# Nanobody variants against a YdhG-like protein

An arginine on a strand of the target, a bacterial YdhG-like domain-containing protein, meets this nanobody through charge, hydrogen bonding and packing. All structures and binding effects here are computed predictions, not experimental findings.

Target sequence: MTIRNKLSGKEQVDAFMEGLEHPFKAEIEKLRGIILQANNKLEERVKWNAPSFYYQRDMAALNLRAKGYVQIIFIFYEGNMIDSPLLLGTWKDRREARFFSLDDIDVQTEALQTVVNQWVSLAGS

Starting nanobody: DVQLVESGGGLVQPGGSLRLSCAASGRIDSSYELGWFRQAPGKEREFIGAIILINGRTYYALSEKGRFTISRDNSKNTLYLQMNSLRPEDTAVYYCAALNLGPSSPPGFDYWGQGTLVTVSS

Predicted starting complex, target first:
């Protein structure tokens, strides 16, 4: 017998990851941990068919469709933006970050956690 | 506009090496990503790898096994594709392409060179 329950955000992402077949699965799991460890105010859930992260509003989501990297889309509100060499693009209200391997993630961990904490600071005013 | 010109293609024996060049000119700036693609006869165009101009980071298709390396000339708008341990299945037309990382770009690379032919044959 299968019982459908509302899962916590963590339980949603755990289930998503358990069923995931993806060439970058290890990188996705590593990025998830790094993001959550950056700031204990963050929560996670599955949104847009991917691991997603929020504090009061949506901060970021993974995009798993790219063929050479794992993408994180950061979302910004009310004209806010963050300057970082990690963040790419010129869109008005979003930026992307790209991660190419486990080693690349290690190199970029400090920059990623800085962006996360800057974002949480902007949201928590 | 952006203009891309590939060069360096030719005939090479299996196991050999070749370096392709892509000269980029026109209205290209750090908001662009440059990529290498190839197309063998009768096959779909295949992504090889790219460089993101604002930060210089390179990445490759997962199918690449480390035989190809992308680099750039710091003093010029020239990108290179170093190809080692070449095999007959690497025979293809190789293209340089450019993508603007901004809201006006459609999905995929917007600008393409004419291509340079690489033939790997004994």
């Amino acid at each position: 017998m299968t019982i459908r329950n509302k899962l916590s955000g963590k339980e949603q992402v755990d289930a998503f990851m358990e069923g995931l077949e993806h060439p970058f699965k290890a990188e996705i799991e590593k990025l998830r941990g790094i993001i959550l460890q950056a700031n204990n105010k963050l929560e996670e859930r599955v949104k847009w068919n991917a691991p997603s992260f929020y504090y009061q509003r949506d901060m970021a989501a993974l995009n798993l469709r790219a063929k050479g990297y794992v993408q994180i889309i950061f979302i910004f509100y009310e004209g806010n933006m963050i300057d970082s060499p990690l963040l790419l693009g010129t869109w008005k209200d979003r930026r992307e970050a790209r991660f190419f391997s486990l080693d690349d993630i290690d190199v970029q961990t400090e920059a990623l956690q800085t962006v996360v904490n800057q974002w949480v600071s902007l949201a928590g005013s | 506009d952006v203009q891309l010109v590939e060069s360096g293609g030719g005939l090479v024996q299996p196991g050999g090496s070749l370096r392709l060049s892509c000269a980029a000119s026109g209205r290209i700036d750090s908001s662009y990503e440059l990529g290498w693609f190839r197309q063998a006869p009768g096959k779909e165009r295949e992504f090889i790898g790219a460089i993101i101009l604002i930060n210089g980071r390179t990445y490759y298709a997962l199918s690449e096994k480390g035989r190809f390396t992308i680099s750039r000339d710091n003093s010029k708008n020239t990108l290179y594709l170093q190809m080692n341990s070449l095999r007959p299945e690497d025979t293809a037309v190789y293209y340089c392409a450019a993508l603007n990382l901004g809201p006006s770009s459609p999905p995929g690379f917007d600008y393409w060179g004419q291509g340079t032919l690489v033939t790997v044959s004994s």

Numbering is sequential along each chain. That arginine, target Arg98, touches binder Glu33 in CDR1 and Ile52, Arg57 and Tyr59 in CDR2, while CDR3 lies against the target loop carrying Thr90 and Trp91. Every swap is made in the binder, on the best design so far, called the reference.

## Leu101 to Arg, Gly102 to Met

Leu101 hydrogen-bonds through its backbone to target Thr90, and Gly102 grazes target Thr90 and Trp91. With these swaps, the complex is predicted to form less readily. No reliable pose emerges, though longer side chains may crowd the target loop.

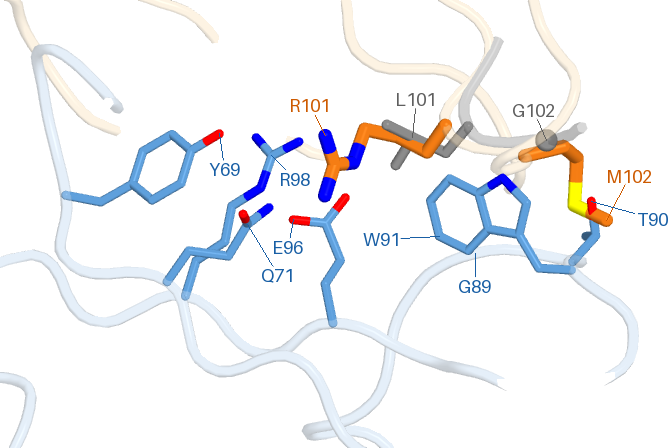
Leu101 to Arg and Gly102 to Met overlaid on the reference pose, with old side chains gray, new ones orange and target residues, including Thr90 and Trp91, blue. Each close-up shows one of several predicted models, with close polar atoms joined by dashes; only those that persist from model to model count as bonds in the text.

## Glu33 to Arg, Tyr59 to Trp

Glu33 forms a salt bridge with target Arg98. Tyr59 hydrogen-bonds to that arginine and rests against target Gly68, Tyr69 and Phe100. Scoring the pair predicts poorer binding. The pose is uncertain, but charge repulsion and an oversized ring are both plausible causes.

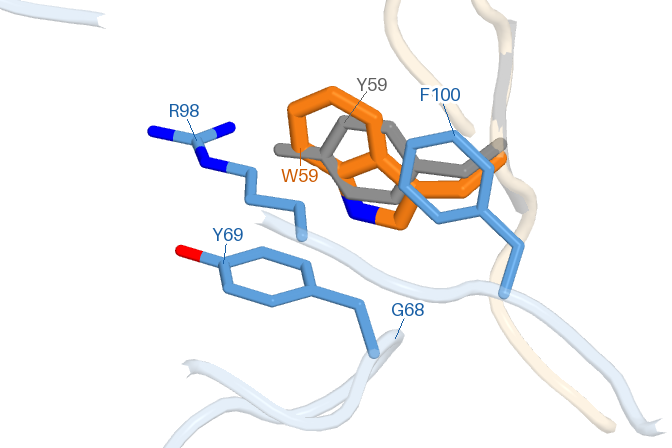
Tyr59 to Trp on the reference pose, near target Tyr69, Arg98 and Phe100.

## Ile52 to Asn, Tyr59 to Phe

Ile52 sits against target Leu88 and Arg98, and Tyr59 hydrogen-bonds to the latter. These swaps weaken predicted affinity and leave the placement unresolved. Losing either a nonpolar contact or the tyrosine hydroxyl could be responsible.

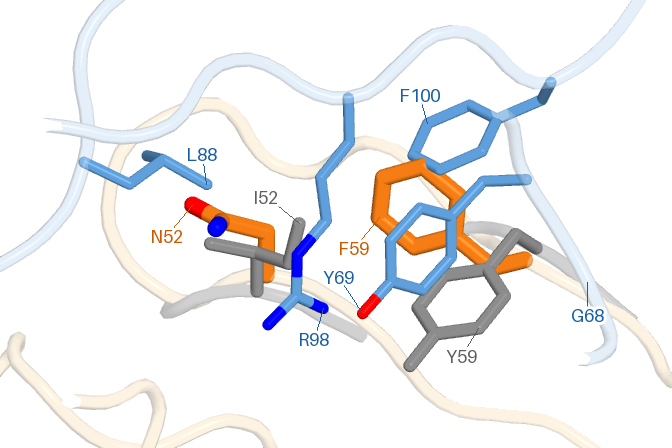
Ile52 to Asn and Tyr59 to Phe on the reference pose, near target Leu88, Arg98 and Phe100.

## Arg57 to Asn, Tyr59 to Phe

Arg57 pairs with target Asp104, lies against Phe100 and hydrogen-bonds to the backbone of Arg98, also Tyr59's partner. If the binder takes both swaps, the complex is expected to form less readily. New contacts cannot be assigned. Asparagine, short and neutral, probably cannot replace the salt bridge, though the missing hydroxyl may also matter.

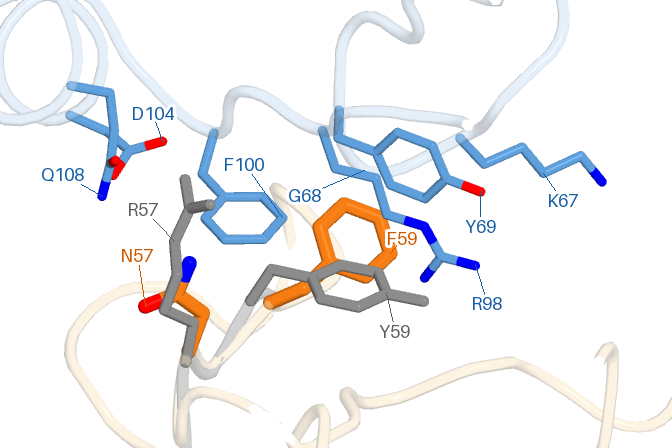
Arg57 to Asn and Tyr59 to Phe on the reference pose, near target Arg98, Phe100 and Asp104.

## Tyr59 to Arg, Gly102 to Ser

Tyr59 meets target Gly68, Tyr69, Arg98 and Phe100, while Gly102 skims the target's Thr90 loop. Modelling suggests poorer binding, without a dependable pose. A positive charge beside target Arg98 may be unfavorable, but the serine's share is unknown.

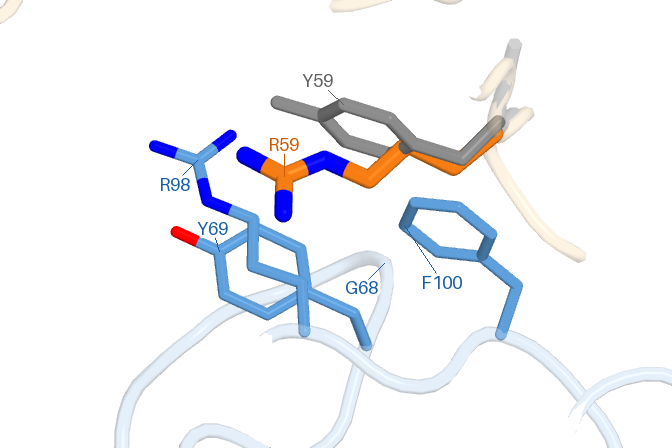
Tyr59 to Arg on the reference pose, near target Tyr69, Arg98 and Phe100.

## Pro103 to Gly, Ser105 to Arg

In CDR3, Pro103 leans on target Thr90 and Trp91, and Ser105 has no lasting contact. The swaps improve predicted affinity, and this variant replaces the starting design as the reference.

Neither new residue holds a steady contact. Binder Leu101 loses its backbone-to-backbone bond with target Thr90, while binder Gly102 now hydrogen-bonds to target Trp91. These contacts do not clearly explain the gain, although glycine may let the loop settle with less strain.

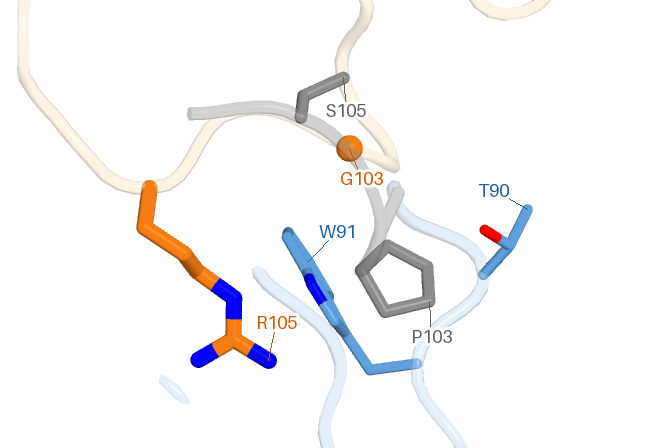
Pro103 to Gly and Ser105 to Arg, with target Thr90 and Trp91.

## Glu33 to Lys, Asn55 to Glu

Glu33 pairs with target Arg98, and Asn55 in CDR2 brushes target Pro85 and Leu88. With these swaps, the complex is predicted to form far less readily. No trustworthy pose results. Lysine probably turns attraction into repulsion, and the new glutamate may sit poorly by a nonpolar patch.

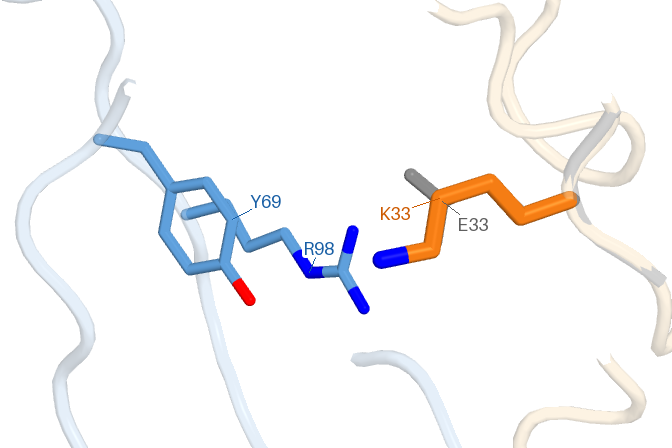
Glu33 to Lys on the reference pose, near target Tyr69 and Arg98.

## Glu33 to Asp, Gly102 to Asp

Glu33 reaches target Arg98, and the Gly102 backbone bonds to target Trp91. Scoring predicts much poorer binding, with the geometry unresolved. Aspartate keeps the charge at position 33 but may fall short of the arginine. Alternatively, a side chain at 102 may distort CDR3.

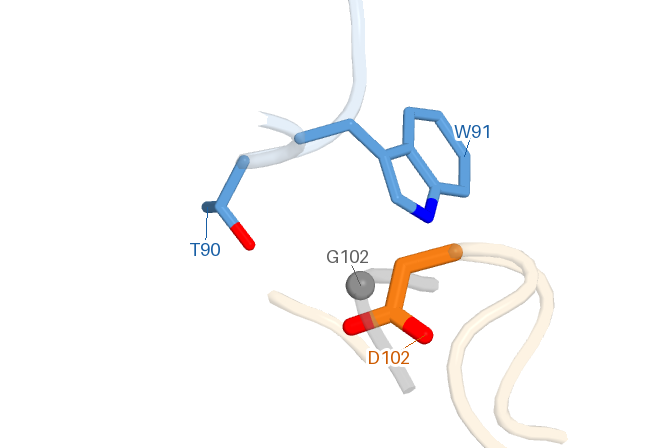
Gly102 to Asp on the reference pose, near target Thr90 and Trp91.

## Glu33 to Trp, Tyr59 to Trp

Glu33 holds target Arg98, and in this reference Tyr59 nestles against target Gly68, Tyr69 and Phe100 without its hydrogen bond. The tryptophans sharply weaken predicted affinity. The binder cannot be placed reliably, perhaps because the salt bridge is gone and the large rings crowd the site.

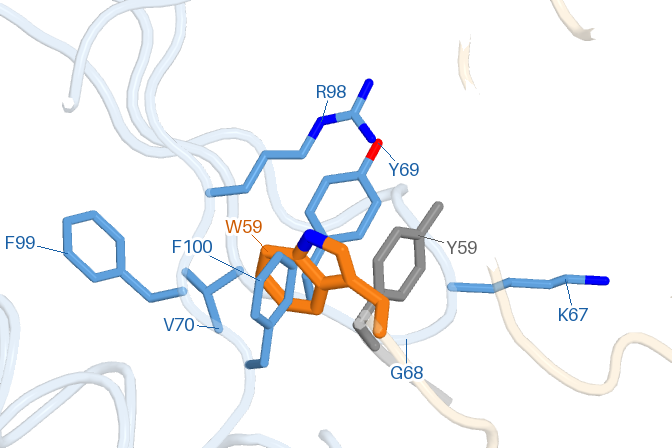
Tyr59 to Trp on the reference pose, near target Gly68, Tyr69, Arg98 and Phe100.

## Glu33 to Phe, Tyr59 to Arg

Glu33 offsets the charge of target Arg98, and Tyr59 adjoins target Tyr69 and Phe100. After these swaps, the complex is expected to form far less readily. Its structure is uncertain, but removing an acid and adding a base plausibly makes this face inhospitable to the target's arginine.

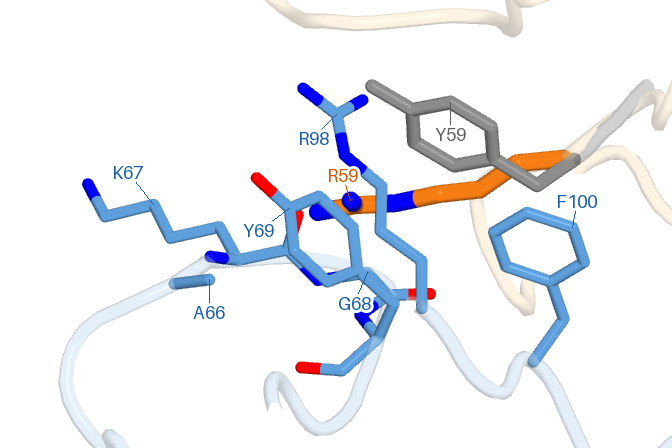
Tyr59 to Arg on the reference pose, near target Lys67, Tyr69, Arg98 and Phe100.

## Ile54 to Leu, Arg105 to Phe

Ile54 in CDR2 only grazes target Leu88, and Arg105 has no steady partner. Modelling suggests much better binding, and the variant becomes the reference.

Phe105 settles against target Ile73, Trp91 and Arg94, while Leu54 remains peripheral. Binder Leu101 and Pro107 now touch target Trp91, and Leu101 regains its backbone bond with target Thr90, though Gly102 loses its bond to Trp91. Nonpolar packing around that tryptophan is the likeliest explanation, but neither swap is tested alone.

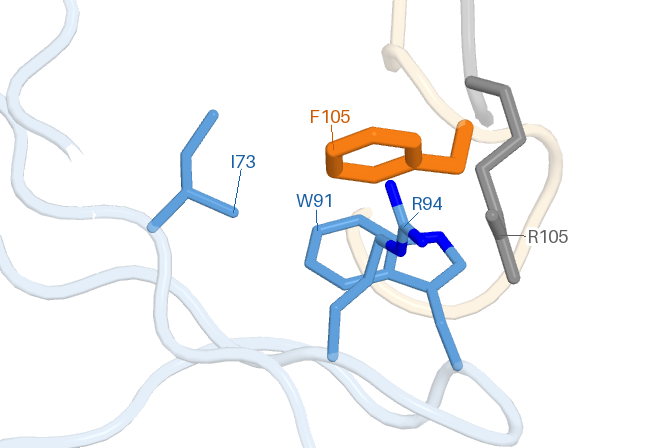
Arg105 to Phe, with the old binder overlaid on the new pose, near target Ile73, Trp91 and Arg94.

## Leu54 to Phe, Phe105 to Tyr

Leu54 scarcely reaches target Leu88, while Phe105 contacts target Ile73, Trp91 and Arg94. This pair improves predicted affinity and is carried forward as the reference.

Phe54 covers target Pro85 and Leu88, and binder Asn55 gains a hydrogen bond to the Pro85 backbone. Tyr105 keeps target Trp91 and Arg94 but gives up Ile73. The broader side chain at 54 may fill out the interface edge, although its effect cannot be separated from the tyrosine's.

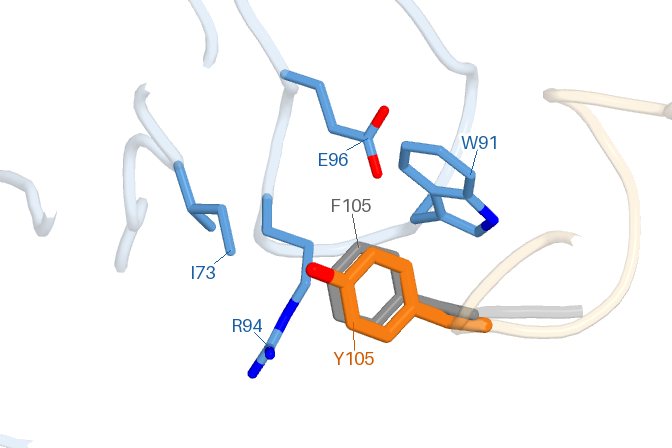
Phe105 to Tyr, with target Ile73, Trp91, Arg94 and Glu96.

## Ile52 to Leu, Arg57 to His

Ile52 rests on target Leu88. Arg57 bonds to target Asp104 and the Arg98 backbone and lies along Phe100 and Gln108. With both swaps, the complex is predicted to form far less readily.

Leu52 only brushes target Leu88 and Arg98, and His57 retains just Phe100. Binder Phe54 and Asn55 lose target Pro85, and Tyr59 loses its hydrogen bond to target Arg98, while binder Phe47 picks up target Lys67. Shorter reach at 57 or altered branching at 52 seems to loosen CDR2 as a whole.

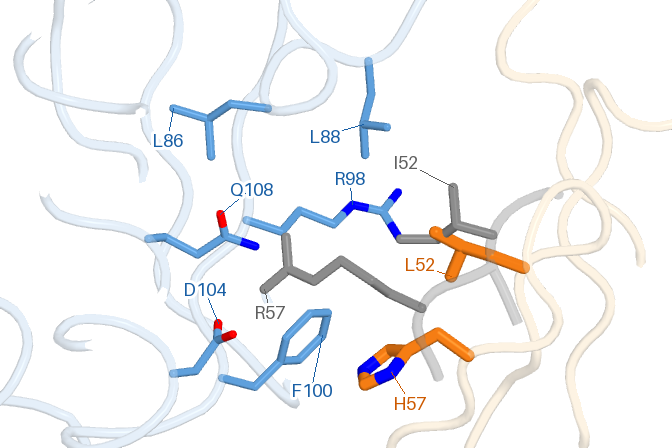
Ile52 to Leu and Arg57 to His, with target Leu88, Arg98, Phe100 and Asp104.

## Arg57 to Asn, Leu101 to Gly

Arg57 links target Arg98 and Asp104. Leu101 touches target Leu88 and Trp91 and bonds to the Thr90 backbone. Scoring predicts much poorer binding, and no clear pose emerges. The swaps probably cost a salt bridge in CDR2 and nonpolar packing in CDR3.

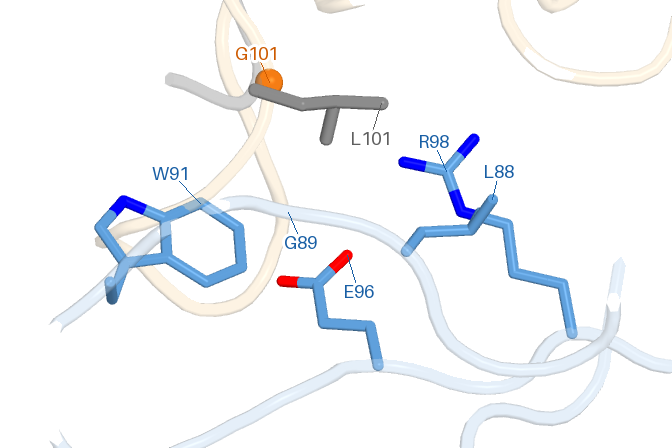
Leu101 to Gly on the reference pose, near target Leu88, Trp91 and Arg98.

## Leu101 to Phe, Pro107 to Arg

Both original residues press against target Trp91, and Leu101 also meets target Leu88 and Thr90. The swaps greatly weaken predicted affinity. Phe101 contacts target Leu88 and Arg98, and Arg107 finds no steady partner. Reduced packing around target Trp91 is a likely cause.

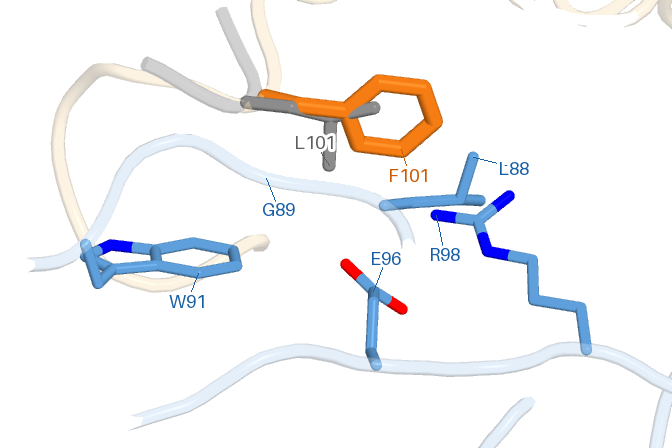
Leu101 to Phe, with target Leu88, Trp91 and Arg98.

## Ile52 to Asp, Tyr59 to Asp

Ile52 contacts target Leu88, and Tyr59 meets target Tyr69, Arg98 and Phe100. With aspartate at both positions, the complex is expected to form far less readily. No credible pose results. Even near an arginine, small acids probably cannot repay the lost packing and the cost of shedding water.

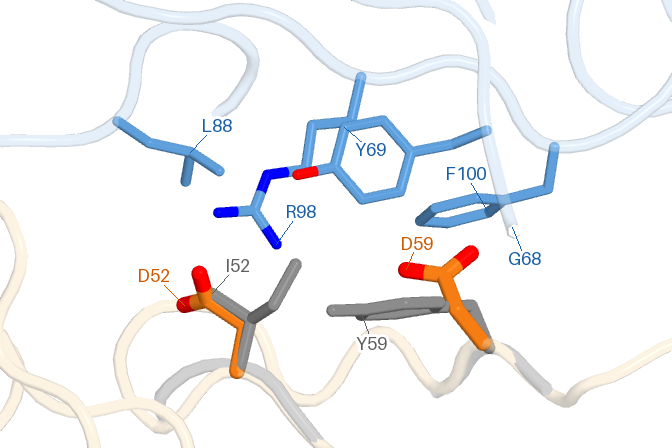
Ile52 to Asp and Tyr59 to Asp on the reference pose, near target Tyr69, Leu88, Arg98 and Phe100.

## What this target wants from a binder

The best design carries Ile54 to Phe, Pro103 to Gly and Ser105 to Tyr. Its predicted binding is far better than the starting design's, with moderate confidence in the modelled interface.

Final nanobody: DVQLVESGGGLVQPGGSLRLSCAASGRIDSSYELGWFRQAPGKEREFIGAIILFNGRTYYALSEKGRFTISRDNSKNTLYLQMNSLRPEDTAVYYCAALNLGGSYPPGFDYWGQGTLVTVSS

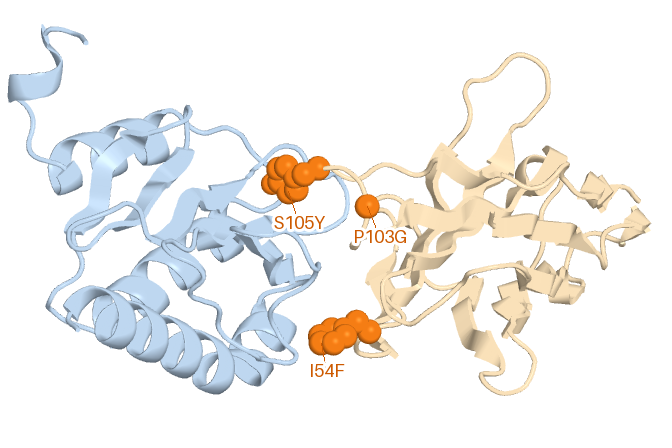
The whole final complex, with the target pale blue, the binder pale orange and side chains that differ from the start as orange spheres.

Around target Arg98, the predictions favor glutamate at binder position 33 for the salt bridge, isoleucine at 52 against target Leu88, and tyrosine at 59 for packing and hydrogen bonding. Arginine at 57 supplies the reach and charge for target Asp104.

Around target Trp91, they favor leucine at binder position 101, an aromatic ring at 105 and proline at 107. Glycines occupy 102 and 103, the latter bonding to Trp91 through its backbone in the final model. Phenylalanine at 54 suits target Pro85 and Leu88.

The predictions disfavor variants that replace binder Glu33 or Tyr59, shorten Arg57, make position 52 polar or add a side chain at 102. Even conservative swaps appear in variants that fare far worse. Because every variant changes two residues, these preferences rest on pairs and remain inferences for any single position.